The binder, an antibody Fv, covered a mixed surface on a bacterial DUF2922 domain-containing protein: exposed strands, a hydrophobic patch shared between strand and helix, and loops rich in glycine or carrying acidic residues.

Target sequence: MEKTLELIFTKSDGAKKTLSIADPREGLTLADAKTAADKIIAANVLTSGGLELTEFTEARIKTVTIDVLA

Starting design: VH: EVKLHQSGAELVNPGASVKISCKAPGYTFTNFEMEWVKQRPGHGLEWIGEIYGGFGLFNYNEKFKDKATFTADTSSNTAYMQLSSLTSDDSAVYYCAKDDLLYWGQGTTVTVSS VL: DIELTQSPSSMYASLGERVTITCKASQDISKKLNWFQQKPGKSPKTLIYHADKLKDGVPSRFSGSGSGQDYSLIISSLEFEDMGIYYCLQLRDTTDTFGGGTKLELK

The predicted pose of the binder on its target:
């Protein structure tokens, strides 16, 4: 079983950008995700010619399970 | 000026894995962003995805999510891309790039033997 | 994914000629489009970013224009060293995509 935390952002032109974190800890909350997202937005403001992330809109956990049939 | 230096050419067997490095010495990269691009003759350029090493963030092109794995060592300003389960379709030149592909590495040729 | 269609796929042009290469997106990309030049055996070189901004060190004979879905790279007066393949790239959404390329050859 593989888990990925997806953080969905809005860019300055309204487009969406999804950025992912592997193996999120158990019990991770929306507040925890928002804290991480706010740091990402702040860092992107400092990137020249780079990404224009302006708003955090959603966090979700994507789980992939593979059931091998015998 | 950002200068990206990639590891050398690789000749590998089908089914193996390979790890390509991309070093970005110089000015401070607080989020340590790196992007990766594939070029095969006759297939043009394909964007593989990106990593933000300082944040542990990644974004893979869906086409490559089961092929490529990004890692980074922010203390050495080095990004890595591992390609797994290699086939002849993976024979290509692979580039690293930074800042929305404003700066490009010199390329790493991967040849998967038949 | 946003698809980019470059036109033409290849062309011949004479020294001093004005050259126009186009890139059409499958949807509005709000000028989030870069242009690259690749010479044989070399890595791509960025010429234009955000549709119309010239990267430092690129000759002023290169320019970009466009908005919405329709974008162009213009070489005002073709030089011998401009031979190569030109690519557009959109970076509006989560997944970046390249155009198919335009091979520019001198007559």
């Amino acid at each position: 079983m593989e888990k990925t935390l997806e953080l969905i952002f809005t860019k300055s032109d309204g487009a969406k950008k999804t950025l992912s974190i592997a193996d999120p800890r158990e019990g991770l909350t929306l507040a925890d995700a928002k804290t991480a997202a706010d740091k990402i937005i702040a860092a992107n403001v400092l990137t020249s010619g780079g990404l224009e992330l302006t708003e955090f809109t959603e966090a979700r956990i994507k789980t992939v399970t593979i059931d091998v049939l015998a | 000026e950002v200068k990206l230096h990639q590891s050398g050419a690789e000749l590998v067997n089908p089914g193996a894995s390979v790890k390509i490095s991309c070093k970005a010495p110089g000015y401070t990269f607080t989020n340590f962003e790196m992007e990766w691009v594939k070029q095969r003759p006759g297939h043009g350029l394909e964007w593989i995805g990106e990593i933000y090493g300082g944040f542990g963030l990644f974004n893979y092109n869906e086409k490559f999510k089961d092929k490529a794995t990004f890692t980074a060592d922010t203390s050495s300003n080095t990004a890595y891309m591992q390609l797994s389960s290699l086939t002849s379709d993976d024979s290509a030149v692979y580039y690293c790039a930074k800042d929305d592909l404003l700066y490009w590495g010199q390329g790493t040729t991967v040849t998967v033997s038949s | 994914d946003i698809e980019l269609t470059q036109s033409p796929s290849s062309m011949y042009a004479s020294l001093g000629e004005r050259v126009t290469i186009t890139c059409k997106a499958s949807q509005d990309i709000s000028k989030k489009l870069n242009w690259f030049q690749q010479k044989p055996g070399k890595s791509p070189k960025t010429l234009i970013y955000h549709a119309d901004k010239l990267k430092d060190g690129v000759p002023s004979r290169f320019s970009g224009s466009g908005s919405g879905q329709d974008y162009s790279l213009i070489i005002s007066s073709l030089e011998f060293e401009d031979m190569g393949i030109y690519y557009c790239l959109q970076l509006r959404d989560t997944t970046d995509t390249f155009g198919g390329g335009t091979k520019l050859e001198l007559k």

Residues are numbered sequentially along each chain, and binder residues are marked heavy or light. At the start, heavy CDR-H2 lay over target Leu19, Ile21 and Ile40, while light CDR-L3 made largely polar contacts between target Lys11 and Thr18. All structures and binding changes were computational predictions, not laboratory measurements.

## Step 1

Heavy Tyr52Gly with light Arg92Phe greatly reduced predicted binding relative to the starting design. The tyrosine had rested against target Leu19 and Leu51, and the arginine had formed a salt bridge with target Asp13. The variant could not be placed reliably, but glycine lacks the ring and phenylalanine the charge, so either loss may have mattered.

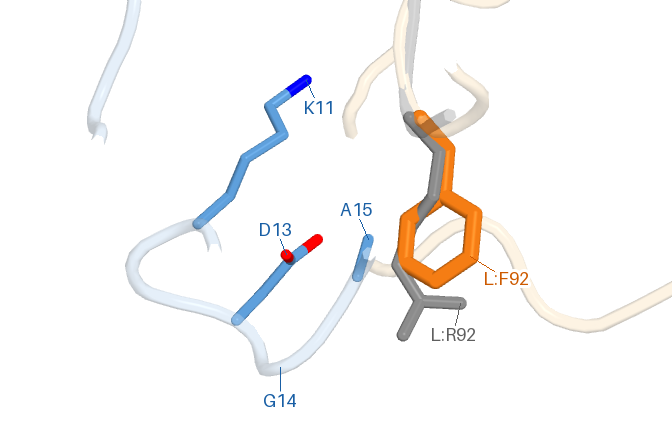
Light Arg92Phe, overlaid on the earlier pose, with the old side chain gray, the new one orange and target Lys11, Asp13 and Ala15 blue. Here and below, any dashes link polar atoms that lie close in one sampled model; some don't hold up in repeat predictions, and the text doesn't count them.

## Step 2

With heavy Phe55Tyr and heavy Phe58Trp, predicted binding was reduced. The ring at heavy 55 moved from target Ile40 and Ala43 to Val45 and Leu46, perhaps because a hydroxyl suited the nonpolar helix face poorly. Heavy Trp58 kept the backbone hydrogen bond with target Ser20 but no longer reached target Thr4.

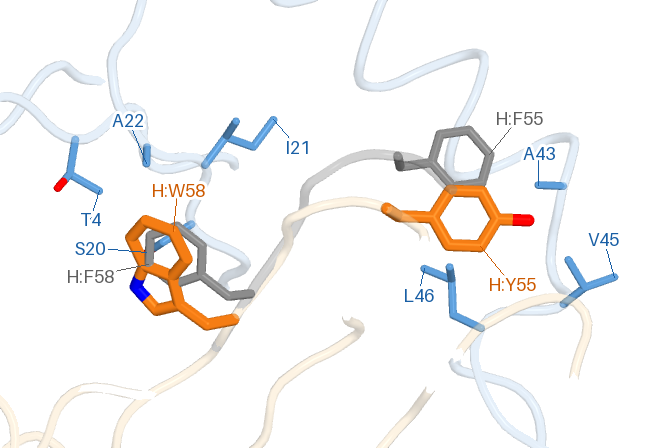
Heavy Phe55Tyr and Phe58Trp with target Thr4, Ser20, Ala43, Val45 and Leu46.

## Step 3

Pairing heavy Leu57Ile with heavy Leu102Ser sharply reduced predicted binding. Heavy Leu57 had nestled among target Leu19, Ile21 and Ile40, whereas heavy Leu102 had no consistent contact. Isoleucine branches closer to the backbone and may have fitted less well, although no dependable pose emerged to check this.

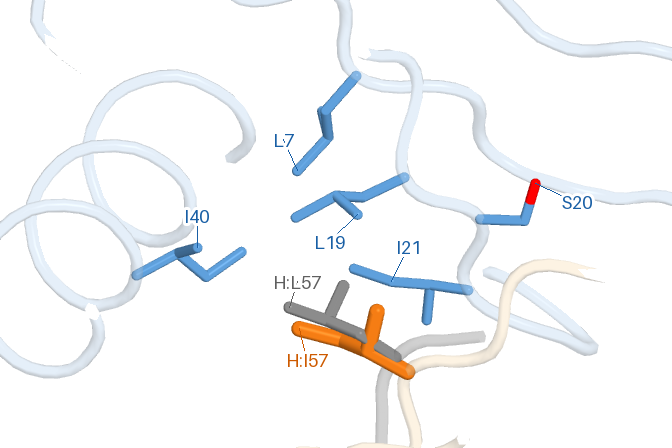
Heavy Leu57Ile with target Leu19, Ile21 and Ile40.

## Step 4

After heavy Leu102Lys and light Arg92Tyr, predicted binding was greatly reduced, and the starting design remained the running best. The variant's placement was uncertain. Tyrosine cannot reproduce arginine's charge pairing with target Asp13, a plausible cause, though the lysine might also have disturbed heavy CDR-H3.

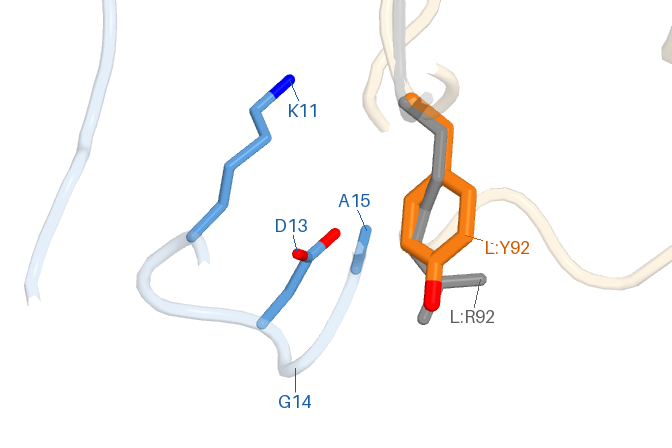
Light Arg92Tyr, overlaid on the earlier pose, with target Lys11, Asp13 and Ala15.

## Step 5

Heavy Asp100His and light Thr94Asn improved predicted binding, and both were carried forward. The aspartate had only grazed target Gly49 and Gly50; histidine packed against target Leu51, and neighbouring heavy Asp99 gained a hydrogen bond to target Ser48. A largely neutral ring may have suited this loop better than a carboxylate. Light Asn94 kept the packing and hydrogen bond to target Thr18 but gave up threonine's hydrogen bonding with target Lys16. Neither edit was tested alone.

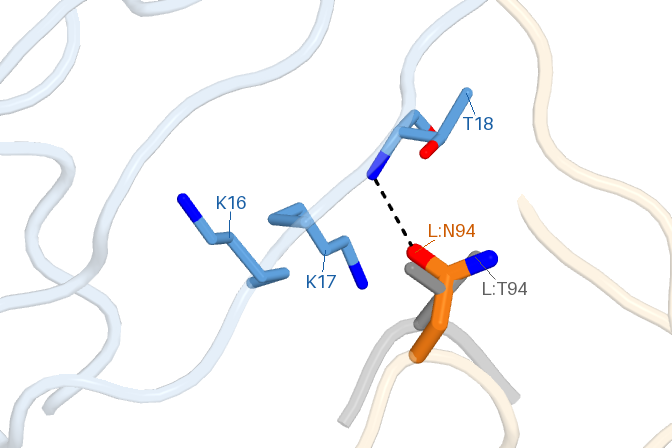
Light Thr94Asn with target Lys16, Lys17 and Thr18.

## Step 6

Heavy Leu57Met with light Lys53Asn improved predicted binding further, and both edits joined the running best. Methionine retained leucine's contacts with target Leu19, Ile21 and Ile40 and extended to Leu7 and Ala36, suggesting that a flexible, unbranched side chain reached further into the patch. Heavy Tyr52 also picked up target Ile40, heavy Phe55 met target Lys39, and heavy Lys65 no longer lay near the like charge of target Lys62. Light 53 had no stable contact before or after, though an indirect contribution remained possible.

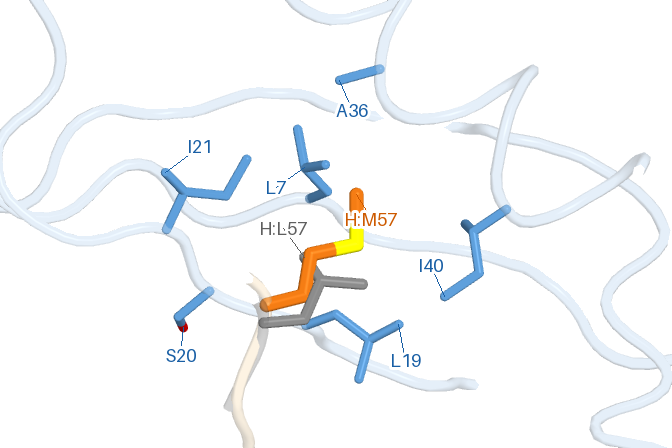
Heavy Leu57Met with target Leu7, Leu19, Ile21, Ala36 and Ile40.

## Step 7

The edits heavy Phe58Tyr and heavy Leu102Tyr left predicted binding much reduced. Heavy Tyr58 preserved the backbone hydrogen bond and packing along target Ser20 to Ala22, and heavy Tyr102 leaned on target Ser48, which leucine had only brushed. These contacts did not explain the loss.

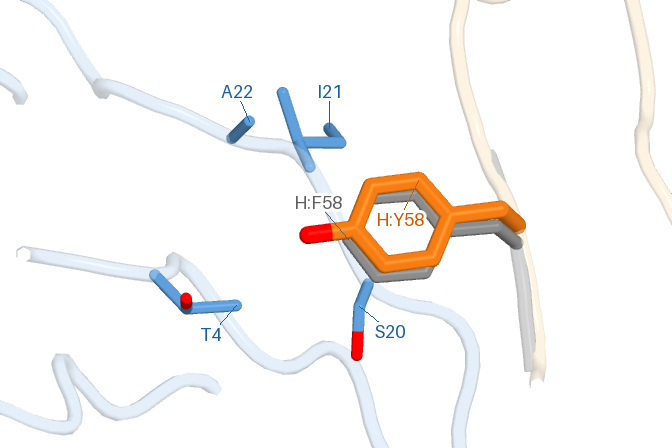
Heavy Phe58Tyr with target Thr4, Ser20, Ile21 and Ala22.

## Step 8

Heavy Glu50Asp and heavy Met57Val together strongly reduced predicted binding, and no trustworthy pose was obtained. Both side chains became shorter. Aspartate may have strained the salt bridge to target Lys17, and valine probably could not span the hydrophobic patch as methionine had.

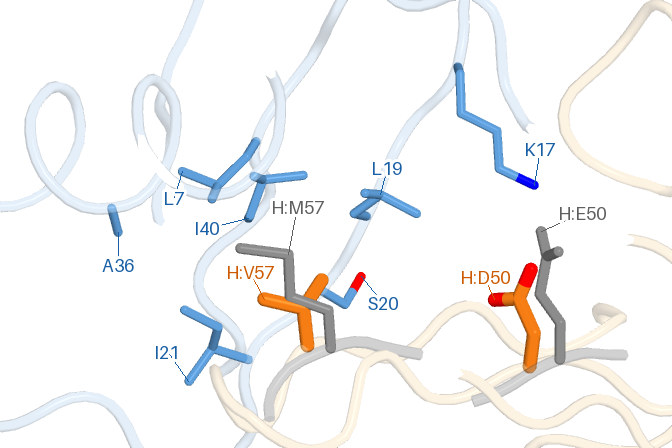
Heavy Glu50Asp and Met57Val with target Leu7, Lys17, Leu19, Ile21 and Ile40.

## Step 9

When heavy Met57Ile was combined with light Lys32Ala, predicted binding was greatly reduced. Isoleucine held on to target Leu19, Ile21 and Ile40 but fell short of Leu7 and Ala36. Alanine removed the lysine's salt bridges to target Asp13 and Glu52. Lost packing and lost charge pairing could each have contributed.

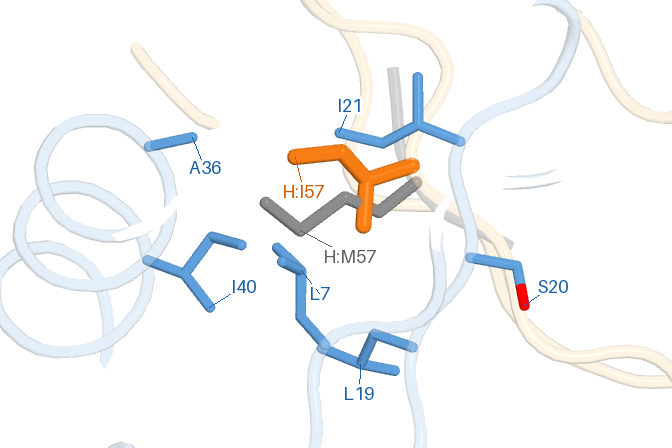
Heavy Met57Ile with target Leu7, Leu19, Ile21, Ala36 and Ile40.

## Step 10

Heavy Glu50Asp with light His50Ile brought a large reduction in predicted binding. Aspartate still paired with target Lys17, and isoleucine kept histidine's contact with target Gly49 while adding Leu51. Heavy Met57 slipped away from target Ala36, but the contacts offered little reason for so large a change.

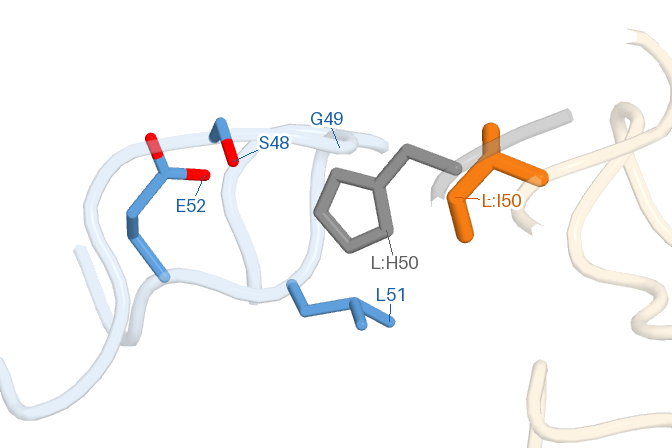
Light His50Ile with target Ser48, Gly49, Leu51 and Glu52.

## Step 11

With heavy Phe58Leu and light Arg92Tyr, predicted binding was sharply reduced. The complex was too uncertain to interpret. Leucine offers less surface than the ring that had covered target Ser20 to Ala22, and tyrosine lacks the charge that had matched target Asp13; either could have been responsible.

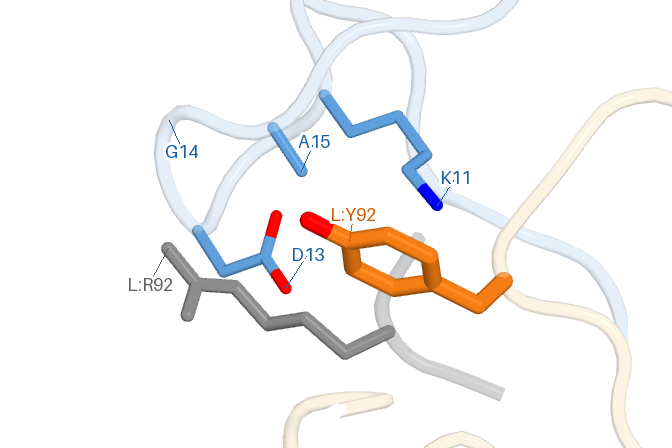
Light Arg92Tyr with target Lys11, Asp13, Gly14 and Ala15.

## Step 12

Heavy Asn59Tyr and the framework edit light Tyr49Gln reduced predicted binding. Heavy Tyr59 packed against target Thr18, which asparagine had merely skimmed, while light Gln49 lost a faint contact with target Ser48. Heavy Met57 exchanged target Leu7 and Ala36 for Val45, and heavy Tyr52 left target Ile40, so CDR-H2 may have sat less snugly.

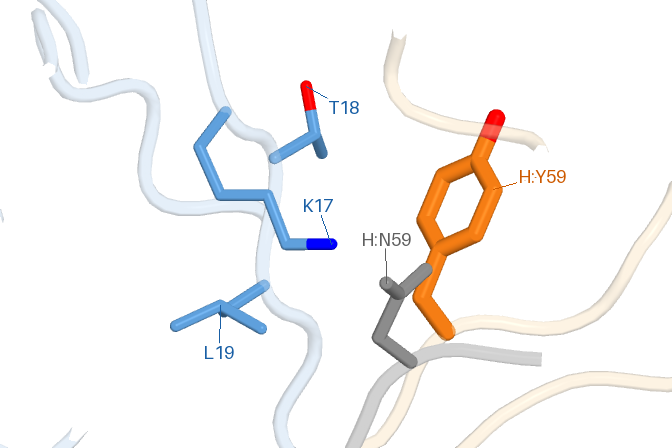
Heavy Asn59Tyr with target Lys17, Thr18 and Leu19.

## Step 13

Introducing heavy Phe55Trp and light Asn94Tyr greatly reduced predicted binding. The phenylalanine had lain against target Lys39, Ile40, Ala43 and Val45, and the asparagine had hydrogen-bonded to the backbone of target Thr18. The larger replacements may have crowded these sites, but the variant had no reliable pose.

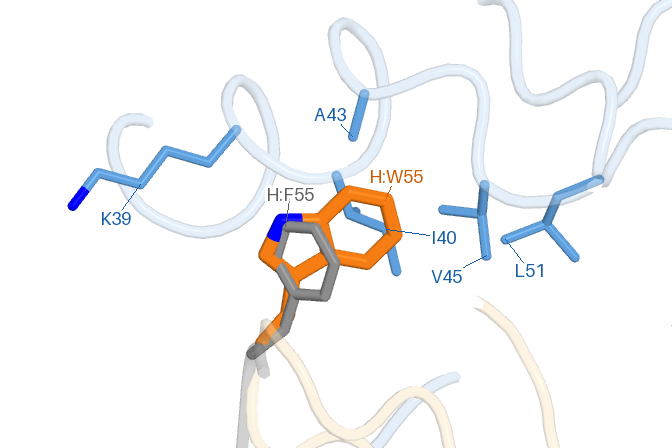
Heavy Phe55Trp, overlaid on the earlier pose, with target Lys39, Ile40, Ala43 and Val45.

## Step 14

Following heavy His100Phe and light His50Tyr, predicted binding was strongly reduced. In the running best, heavy His100 rested on target Leu46; phenylalanine met target Ser48 and Leu51 instead. Light Tyr50 stayed against target Gly49 and added a hydrogen bond to its backbone, while heavy Met57 lost target Ala36. Larger rings may have shifted the binder, although the contacts did not settle the cause.

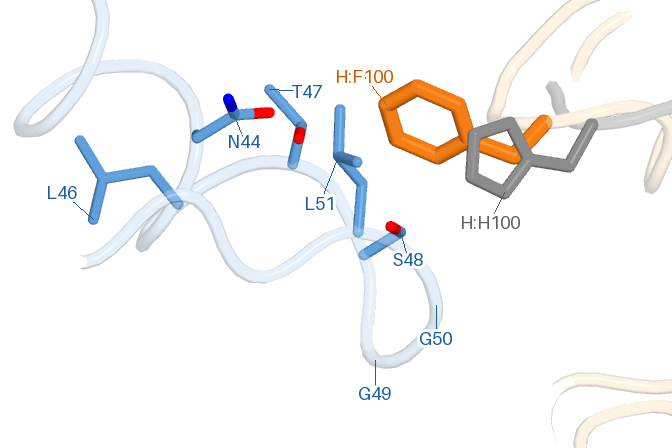
Heavy His100Phe with target Leu46, Ser48, Gly49 and Leu51.

## Step 15

Heavy Asp99Asn with light Arg92Gly greatly reduced predicted binding. Asparagine did not keep the hydrogen bond to target Ser48. Glycine lost arginine's hold on target Asp13 and Ala15 and scarcely reached Lys11, while light Asp93 came close to target Asp13. Repulsion had probably replaced attraction there, though both edits removed polar contacts.

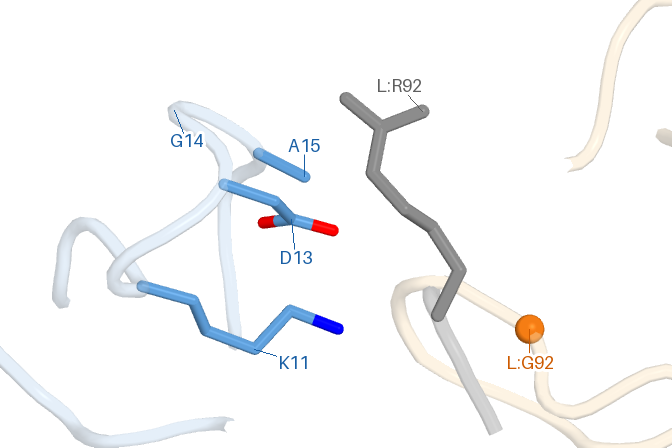
Light Arg92Gly with target Lys11, Asp13, Gly14 and Ala15.

## The final design

The best design overall came from step 6 and carried heavy Leu57Met, heavy Asp100His, light Lys53Asn and light Thr94Asn. Its predicted binding was greatly improved over the start, and its interface was modelled with confidence.

Final design: VH: EVKLHQSGAELVNPGASVKISCKAPGYTFTNFEMEWVKQRPGHGLEWIGEIYGGFGMFNYNEKFKDKATFTADTSSNTAYMQLSSLTSDDSAVYYCAKDHLLYWGQGTTVTVSS VL: DIELTQSPSSMYASLGERVTITCKASQDISKKLNWFQQKPGKSPKTLIYHADNLKDGVPSRFSGSGSGQDYSLIISSLEFEDMGIYYCLQLRDNTDTFGGGTKLELK

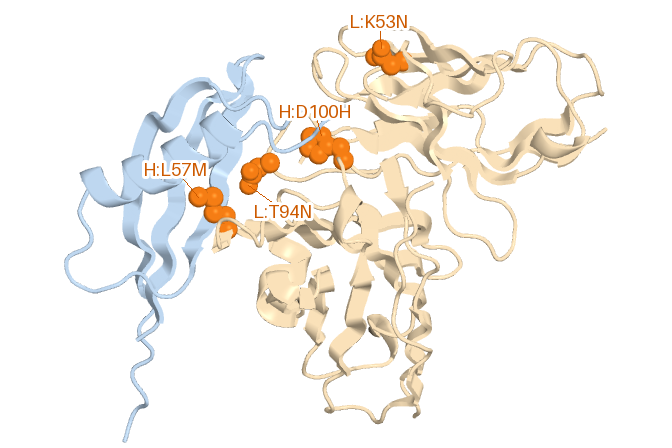
The final complex, with the target pale blue, the binder pale orange and side chains that differ from the start as orange spheres.

Because edits always came in pairs, preferences at single positions remained inferences. Over the target's hydrophobic patch, the predictions favored a long, flexible methionine at heavy 57, flanked by aromatic heavy Tyr52, Phe55 and Phe58, the last bonded through its backbone to target Ser20. They also favored complementary charges: light Arg92 and Lys32 at target Asp13, light Lys32 at target Glu52, and heavy Glu50 at target Lys17. Moderately sized polar residues completed the interface, with heavy Asp99, heavy His100 and light His50 along target Leu46 to Gly49, and light Asn94 at target Thr18.

The predictions disfavored designs with isoleucine or valine at heavy 57, uncharged residues at light 32, light 92 or heavy 99, shorter side chains at heavy 50, 52 or 58, or bulkier rings at heavy 55, 58 or 100.